# Editing a nanobody against a winged helix protein

The target was a winged helix DNA-binding domain-containing protein from Lachnospiraceae, and the sequence used may represent just one domain of it. The site was a largely helical surface where hydrophobic side chains and accessible backbone lay among charged residues, most of them acidic.

Target sequence: MEIHSIPEAFQTKLRLAILSSLLTGKKSFRELKEITSSTDGNLGAQIKKLDELGYVEIEKAFVNNKPQTTCDITAFGREQFKEYVEMLEKLLKPKN

Starting nanobody: EVQLVESGGGLVQAGGSLRLSCVASGITLSGNMLAWYRQPPGNERDWVATIRDGQTYYADSVKGRFTVSRDNAKNTLYLQMNSLEPEDTATYYCWDNKHKIWGQGTLVTVSS

In silico complex, binder last:
Amino acid sequence: MEIHSIPEAFQTKLRLAILSSLLTGKKSFRELKEITSSTDGNLGAQIKKLDELGYVEIEKAFVNNKPQTTCDITAFGREQFKEYVEMLEKLLKPKN
Amino acid sequence: EVQLVESGGGLVQAGGSLRLSCVASGITLSGNMLAWYRQPPGNERDWVATIRDGQTYYADSVKGRFTVSRDNAKNTLYLQMNSLEPEDTATYYCWDNKHKIWGQGTLVTVSS
């Protein structure tokens, strides 16, 4: 991964916050909203876009008889996040 | 009806090659994010390769050995697998991210 070819999924503050939050496991929509301090509409739109790009998966289920949306990072998304971090680490290392 | 059908799996010796195909019916693959996954015996399904918008992506374990491609005219996704290793033994599945569907899988067995 090169600095001039960063995937669209990593190009905004909110998308990075969503993806990094999911590295530690699935999160509900409410949990992600709290972590990212975003609105329902903006968070929902970003999660939908990340799903379309293949970085997250969305599950809608009932928990305690209430509808709940959960989000999880995909294996593709996790590997792409790893590549992004490795690219940033290269930028921190001095060249001789 | 909508389905993905993988083919091309089989038994191959280590160092060998196989080409997997995934043919779609009832949907068009053109423009979709498509992926290959594999499930080793007794393990979880792992990501192998993705093709989206003319770009290809590979898991570290297959980089340089596997090539994903598509033929829009044949509505088919391909996986060319070279320099196969016993660790590549798995059932291989294709995935269409737009329609959220899996194929039925094709078994690849790599013997030493």
């Amino acid at each position: 991964m090169e600095i001039h070819s960063i995937p669209e999924a990593f190009q905004t503050k909110l998308r990075l916050a969503i993806l990094s939050s999911l590295l530690t496991g699935k999160k509900s929509f409410r949990e992600l909203k709290e972590i990212t301090s975003s609105t329902d509409g903006n968070l929902g739109a970003q999660i939908k876009k990340l799903d379309e790009l293949g970085y997250v998966e969305i599950e809608k289920a009932f928990v305690n008889n209430k509808p709940q949306t959960t989000c999880d990072i995909t294996a593709f998304g996790r590997e792409q996040f790893k590549e992004y971090v490795e690219m940033l680490e290269k930028l921190l290392k001095p060249k001789n | 009806e909508v389905q993905l059908v993988e083919s091309g799996g089989g038994l191959v010796q280590a160092g060998g090659s196989l080409r997997l195909s995934c043919v779609a019916s009832g949907i068009t693959l053109s423009g979709n994010m498509l992926a290959w996954y594999r499930q080793p015996p007794g393990n979880e399904r792992d990501w192998v390769a993705t093709i989206r918008d003319g770009q290809t992506y590979y898991a570290d374990s297959v980089k340089g050995r596997f090539t994903v491609s598509r033929d829009n005219a044949k509505n088919t996704l391909y996986l060319q697998m070279n320099s196969l290793e016993p660790e590549d033994t798995a059932t291989y599945y294709c995935w269409d991210n737009k329609h959220k569907i899996w194929g039925q899988g094709t078994l690849v067995t790599v013997s030493s």

The site centred on target residues D51 to Y55 and a stretch from T74 to E83. Residues are numbered sequentially along each chain, not by an antibody scheme. All structures and binding effects described here were computed, not measured.

## CDR2 and CDR1 around target E52 and L53

In step 1, R52->L in CDR2 was predicted to be helpful. Arginine had rested against target L53 and hydrogen-bonded to its backbone. Leucine gave up the bond but kept the packing, suggesting that a compact hydrophobic side chain suited this spot better than a long, charged one. The edit was kept, even though binder D53 now sat near the like charge of target E8.

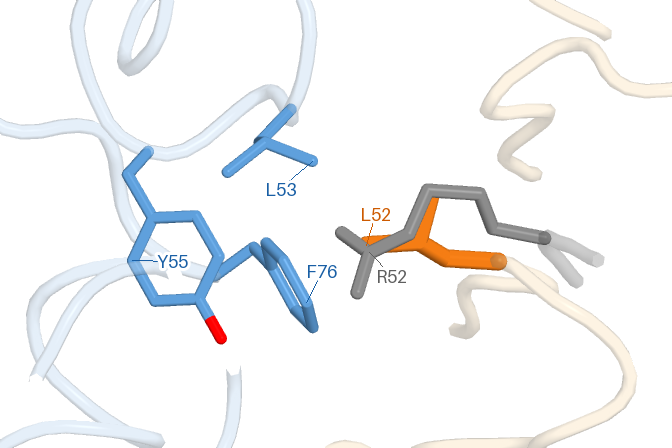
R52->L is shown with the old side chain in gray, the new one in orange, and target L53, Y55 and F76 in blue. Here and below, any dashes link polar atoms that lie close in one sampled model; the text follows the consensus of the predictions, so the two can differ.

Step 2, T56->L in CDR2, was predicted to be helpful. Neither residue touched the target steadily, but binder N32 gained a hydrogen bond to the backbone of target E52, so the benefit may have been indirect. The best design so far now carried both leucines, with L52 lying against target F76 as well as L53.

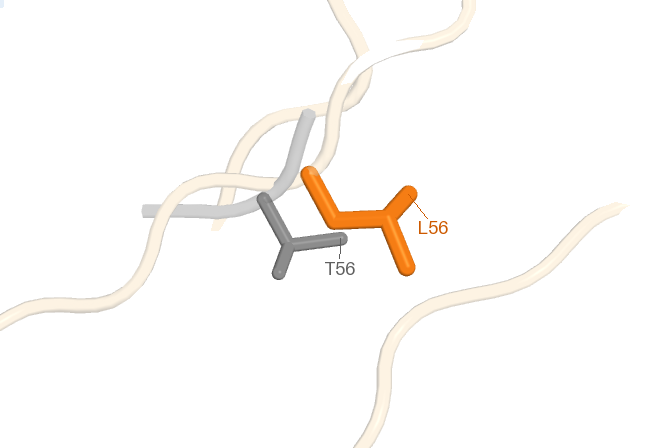
T56->L is shown with no target residue close enough to draw.

L52->P, in step 3, was predicted to be very harmful. Proline lost the packing on target L53 and F76, and binder N32 lost its hydrogen bond. A new contact between binder M33 and target L53 did not compensate. Proline probably lacked the reach, and its rigid ring may also have distorted the loop.

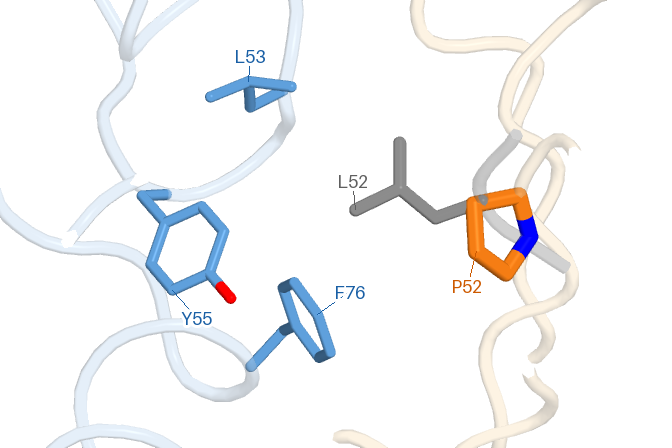
L52->P is shown beside target L53, Y55 and F76.

Step 4 made N32->L in CDR1, which was predicted to be strongly harmful. Asparagine had bonded to the backbone of target E52, whereas leucine found no steady contact. Exposed backbone needs a polar partner, which a hydrocarbon side chain cannot provide, and that likely explained the loss.

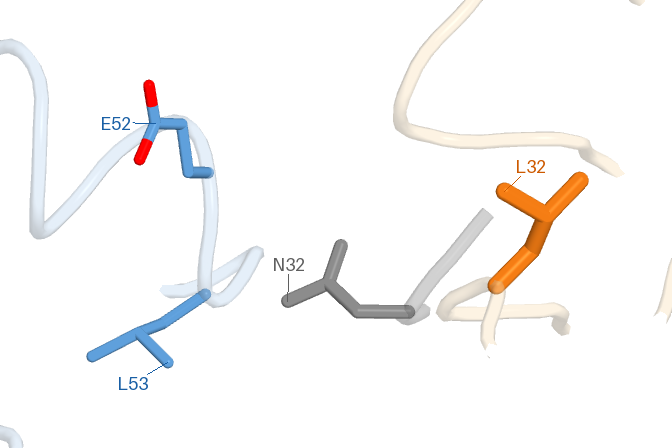
N32->L appears with target E52 and L53.

Next door, M33->L in step 5 was predicted to be very harmful. Methionine had packed against target G54 and F76, while leucine only grazed those residues and target L53. The binder also lost the N32 hydrogen bond and L52's contact with target L53. A flexible, unbranched chain seemed to fit here in a way that a branched one could not, despite similar hydrophobicity.

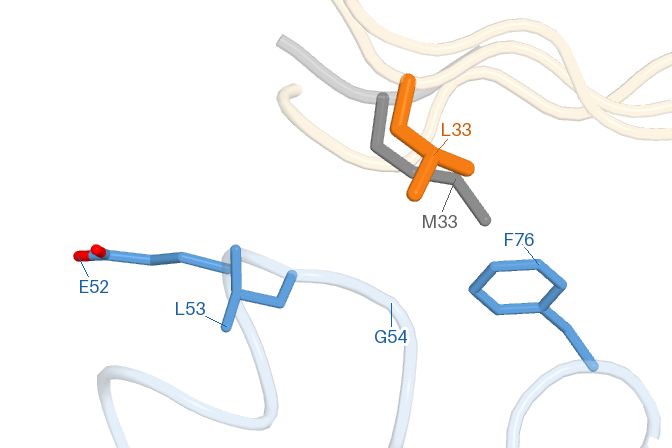
M33->L is drawn with target E52, L53, G54 and F76.

## CDR2 facing target F76, Q80 and E8

In step 6, Y57->I was predicted to be harmless, with no real gain. Tyrosine had lain across target F76 and Q80, but isoleucine reached only F76. The binder's N32 hydrogen bond disappeared, and its D60 lost both a salt bridge to target K82 and an unfavorable approach to target E79. These changes may have partly offset one another. Tyrosine stayed.

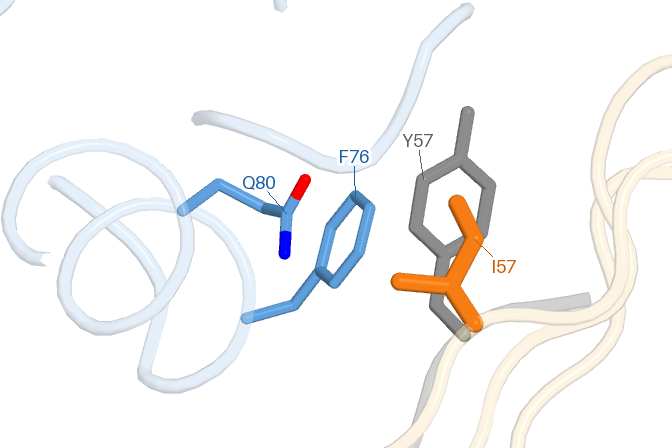
Y57->I is shown next to target F76 and Q80.

The prediction for step 7, D53->N, was a harmless edit that left the design about level. Asparagine removed the like-charge pairing with target E8 and only brushed target E8 and L53. The repulsion had presumably cost little, and the edit was not carried forward.

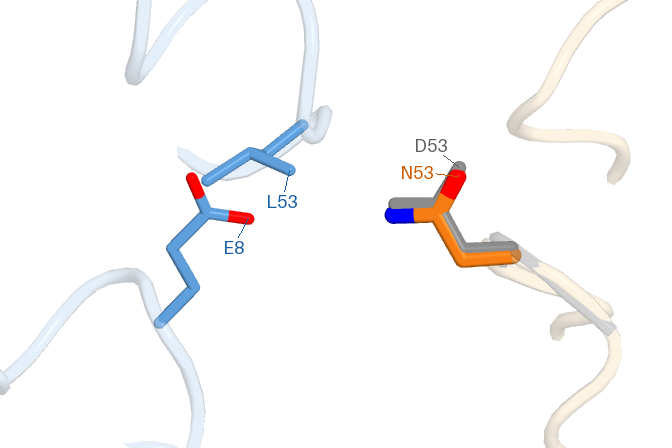
D53->N appears beside target E8 and L53.

T50->K, in step 8, was predicted to be severely harmful. Threonine had sat against target F76, and with lysine the nanobody could no longer be placed reliably on the target. There were no trustworthy new contacts to inspect, but a long, charged chain was plausibly hard to fit into this hydrophobic patch.

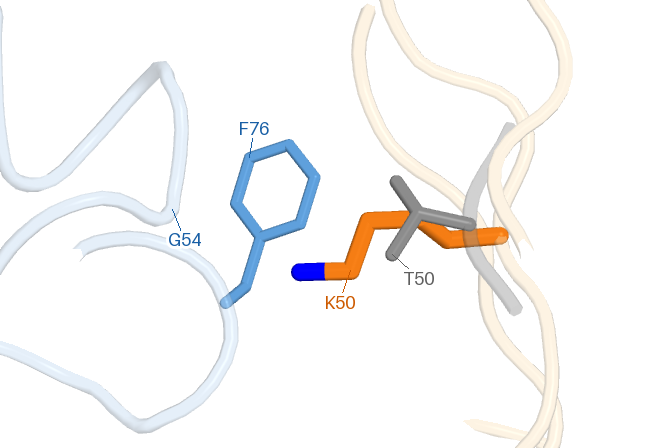
T50->K is drawn with target G54 and F76.

## CDR3 and CDR1 at the edge of the site

Step 9, K100->R in CDR3, was predicted to be harmful. Both residues formed a salt bridge with target D51, so the contacts did not explain the difference. Keeping the charge was not enough to make the swap neutral.

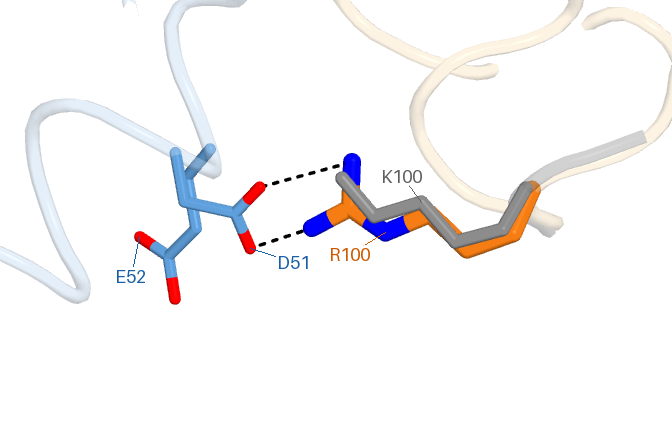
K100->R is shown with target D51 and E52.

In step 10, G31->N in CDR1 was predicted to be harmless, making little difference either way. Neither residue held a contact with the target, so there was probably spare room for a side chain but nothing for it to grip. Glycine was retained.

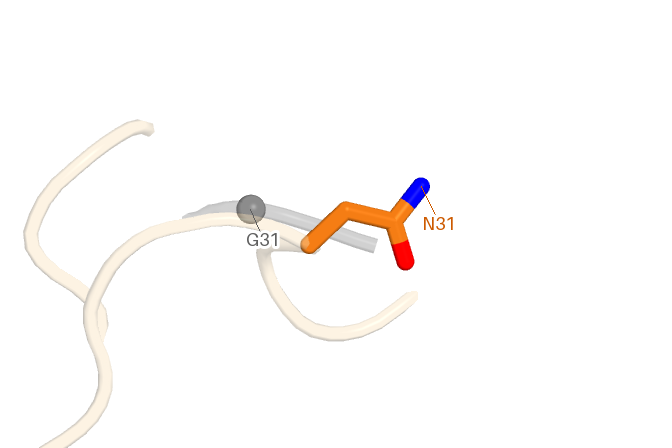
G31->N appears without target residues, as none lay near enough to draw.

## The CDR2 surface over target F76 and L53

T50->D, in step 11, was predicted to be harmful. Aspartate still touched target F76, but the nanobody shifted, separating binder M33 from target G54 and breaking the salt bridge between binder D60 and target K82. Since aspartate is close to threonine in size, its charge was a likely cause.

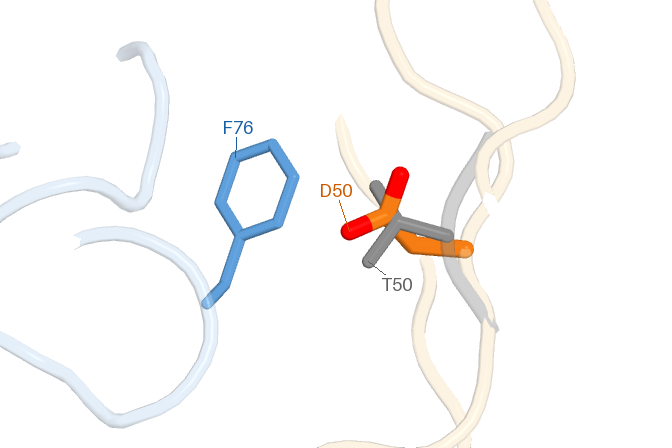
T50->D is shown against target F76.

Step 12 introduced L52->Y, which was predicted to be very harmful. Where leucine had packed against target L53 and F76, tyrosine merely skimmed L53, and the binder's N32 hydrogen bond was lost. The larger, flat ring apparently could not settle into the same space.

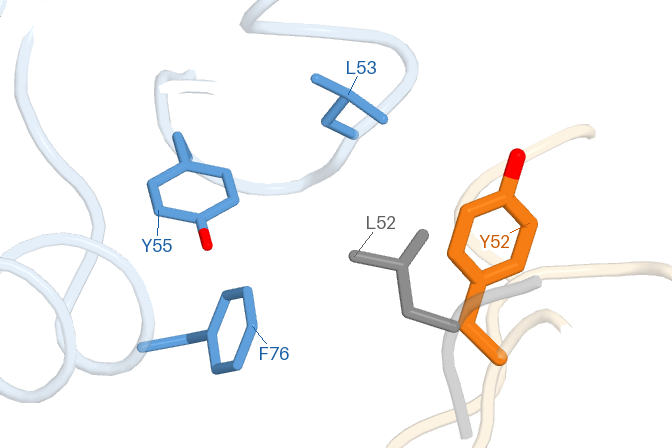
L52->Y is drawn beside target L53, Y55 and F76.

For T50->E in step 13, the predicted effect was severely harmful. Threonine's contact with target F76 gave way to a complex with no dependable arrangement. Together with the lysine result, this suggested that a long, charged side chain fitted poorly whatever its sign.

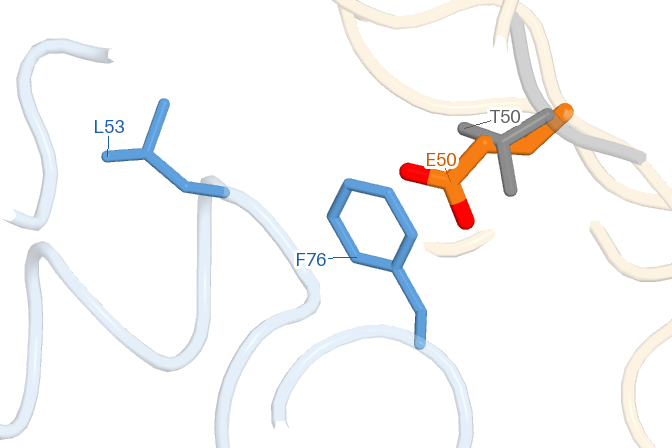
T50->E appears with target L53 and F76.

In step 14, Y57->W was predicted to be strongly harmful. Tryptophan kept the contact with target F76 but not Q80, while binder L52 lost its packing and N32 its hydrogen bond. New contacts from binder M33 to target L53, and from binder K100 to the backbone of target D51, did not make up for this. The bulkier ring may have unseated its neighbors.

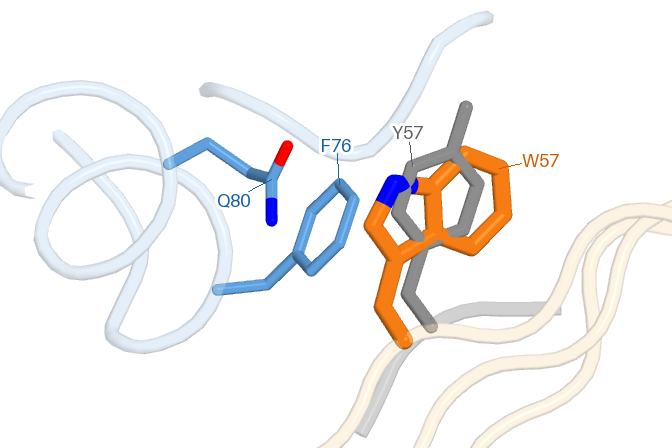
Y57->W is shown with target F76 and Q80.

Y57->F, in step 15, was predicted to be harmless, performing about as well as the best design so far. Phenylalanine covered target F76 and Q80 just as tyrosine had, implying that the hydroxyl added little. The edit was not adopted.

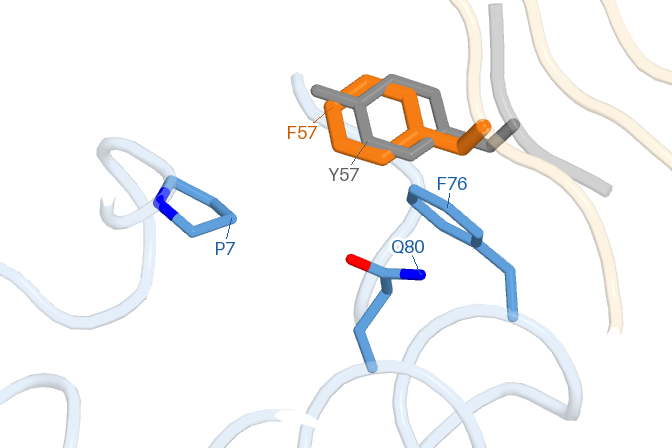
Y57->F is drawn with target P7, F76 and Q80.

Step 16, L52->R, restored the starting residue and was predicted to be very harmful. Arginine packed against target L53 and Y55, hydrogen-bonding to Y55 and to the backbone of L53. However, leucine's contact with target F76 was gone, as was the binder's N32 hydrogen bond. As in step 1, arginine's polar contacts seemed worth less than leucine's fit.

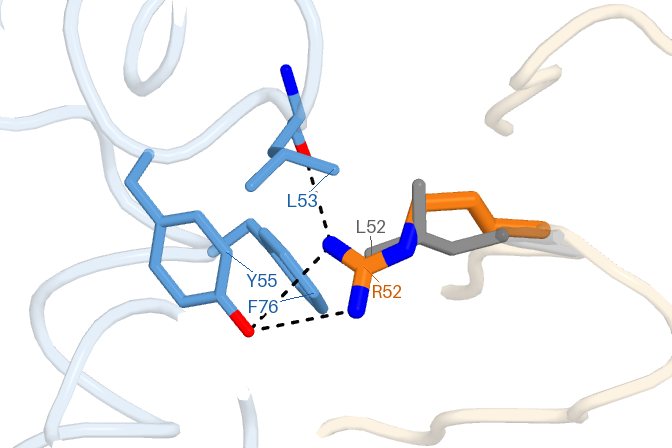
L52->R appears alongside target L53, Y55 and F76.

In step 17, T50->Y was predicted to be highly harmful. Like threonine, tyrosine met target F76, but binder M33 came away from target G54 and F76, and binder D60 lost its salt bridge to target K82. Bulk alone, without charge, therefore appeared enough to disturb this patch.

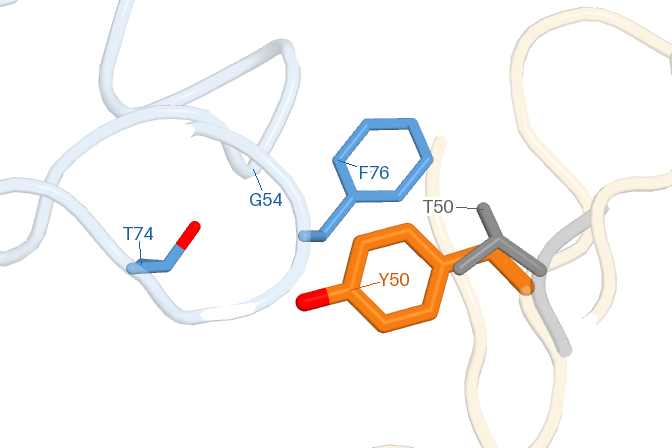
T50->Y is shown near target G54, T74 and F76.

## CDR3 along the target backbone

N97->L, in step 18, was predicted to be severely harmful. Asparagine had hydrogen-bonded to the backbone of target D51 and E52, and with leucine no reliable binding arrangement emerged. Those bonds probably helped to anchor the nanobody, a job that a nonpolar side chain of similar size could not do.

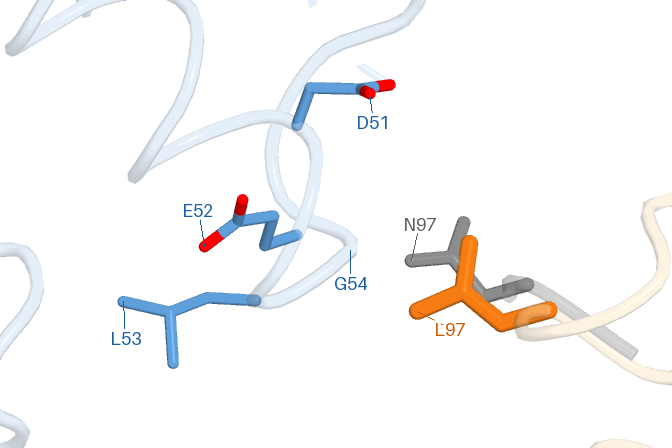
N97->L is drawn with target D51, E52, L53 and G54.

## The whole interface

The best design overall carried R52->L and T56->L. It was predicted to be far better than the start, and its interface was modelled with confidence.

Final nanobody: EVQLVESGGGLVQAGGSLRLSCVASGITLSGNMLAWYRQPPGNERDWVATILDGQLYYADSVKGRFTVSRDNAKNTLYLQMNSLEPEDTATYYCWDNKHKIWGQGTLVTVSS

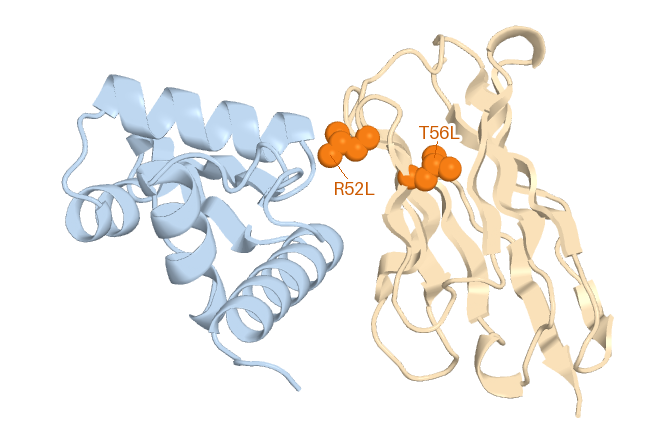
The final complex is shown with the target in pale blue, the binder in pale orange, and the side chains from R52->L and T56->L as orange spheres.

The predictions favored a closely fitted, uncharged surface over target L53, G54 and F76. On the binder, that meant flexible methionine at 33, small neutral threonine at 50 and leucine at 52. Position 57 accepted tyrosine, phenylalanine or isoleucine, and leucine was favored at 56 despite making no steady contact.

Around that core, they favored asparagines at binder positions 32 and 97 to bond with the target backbone, and lysine over arginine at 100, opposite target D51. In the framework, W47 packed against target A75, F76 and E79, while D60 and K63 paired with target K82 and E83, although none of these three was tested by an edit.

The predictions argued against charge or bulk at binder position 50, against proline, tyrosine or arginine at 52, against tryptophan at 57, and against leucine at 32, 33 or 97. Many of these edits also cost neighboring residues their contacts, so the favored side chains were generally those that let the rest of the interface stay seated.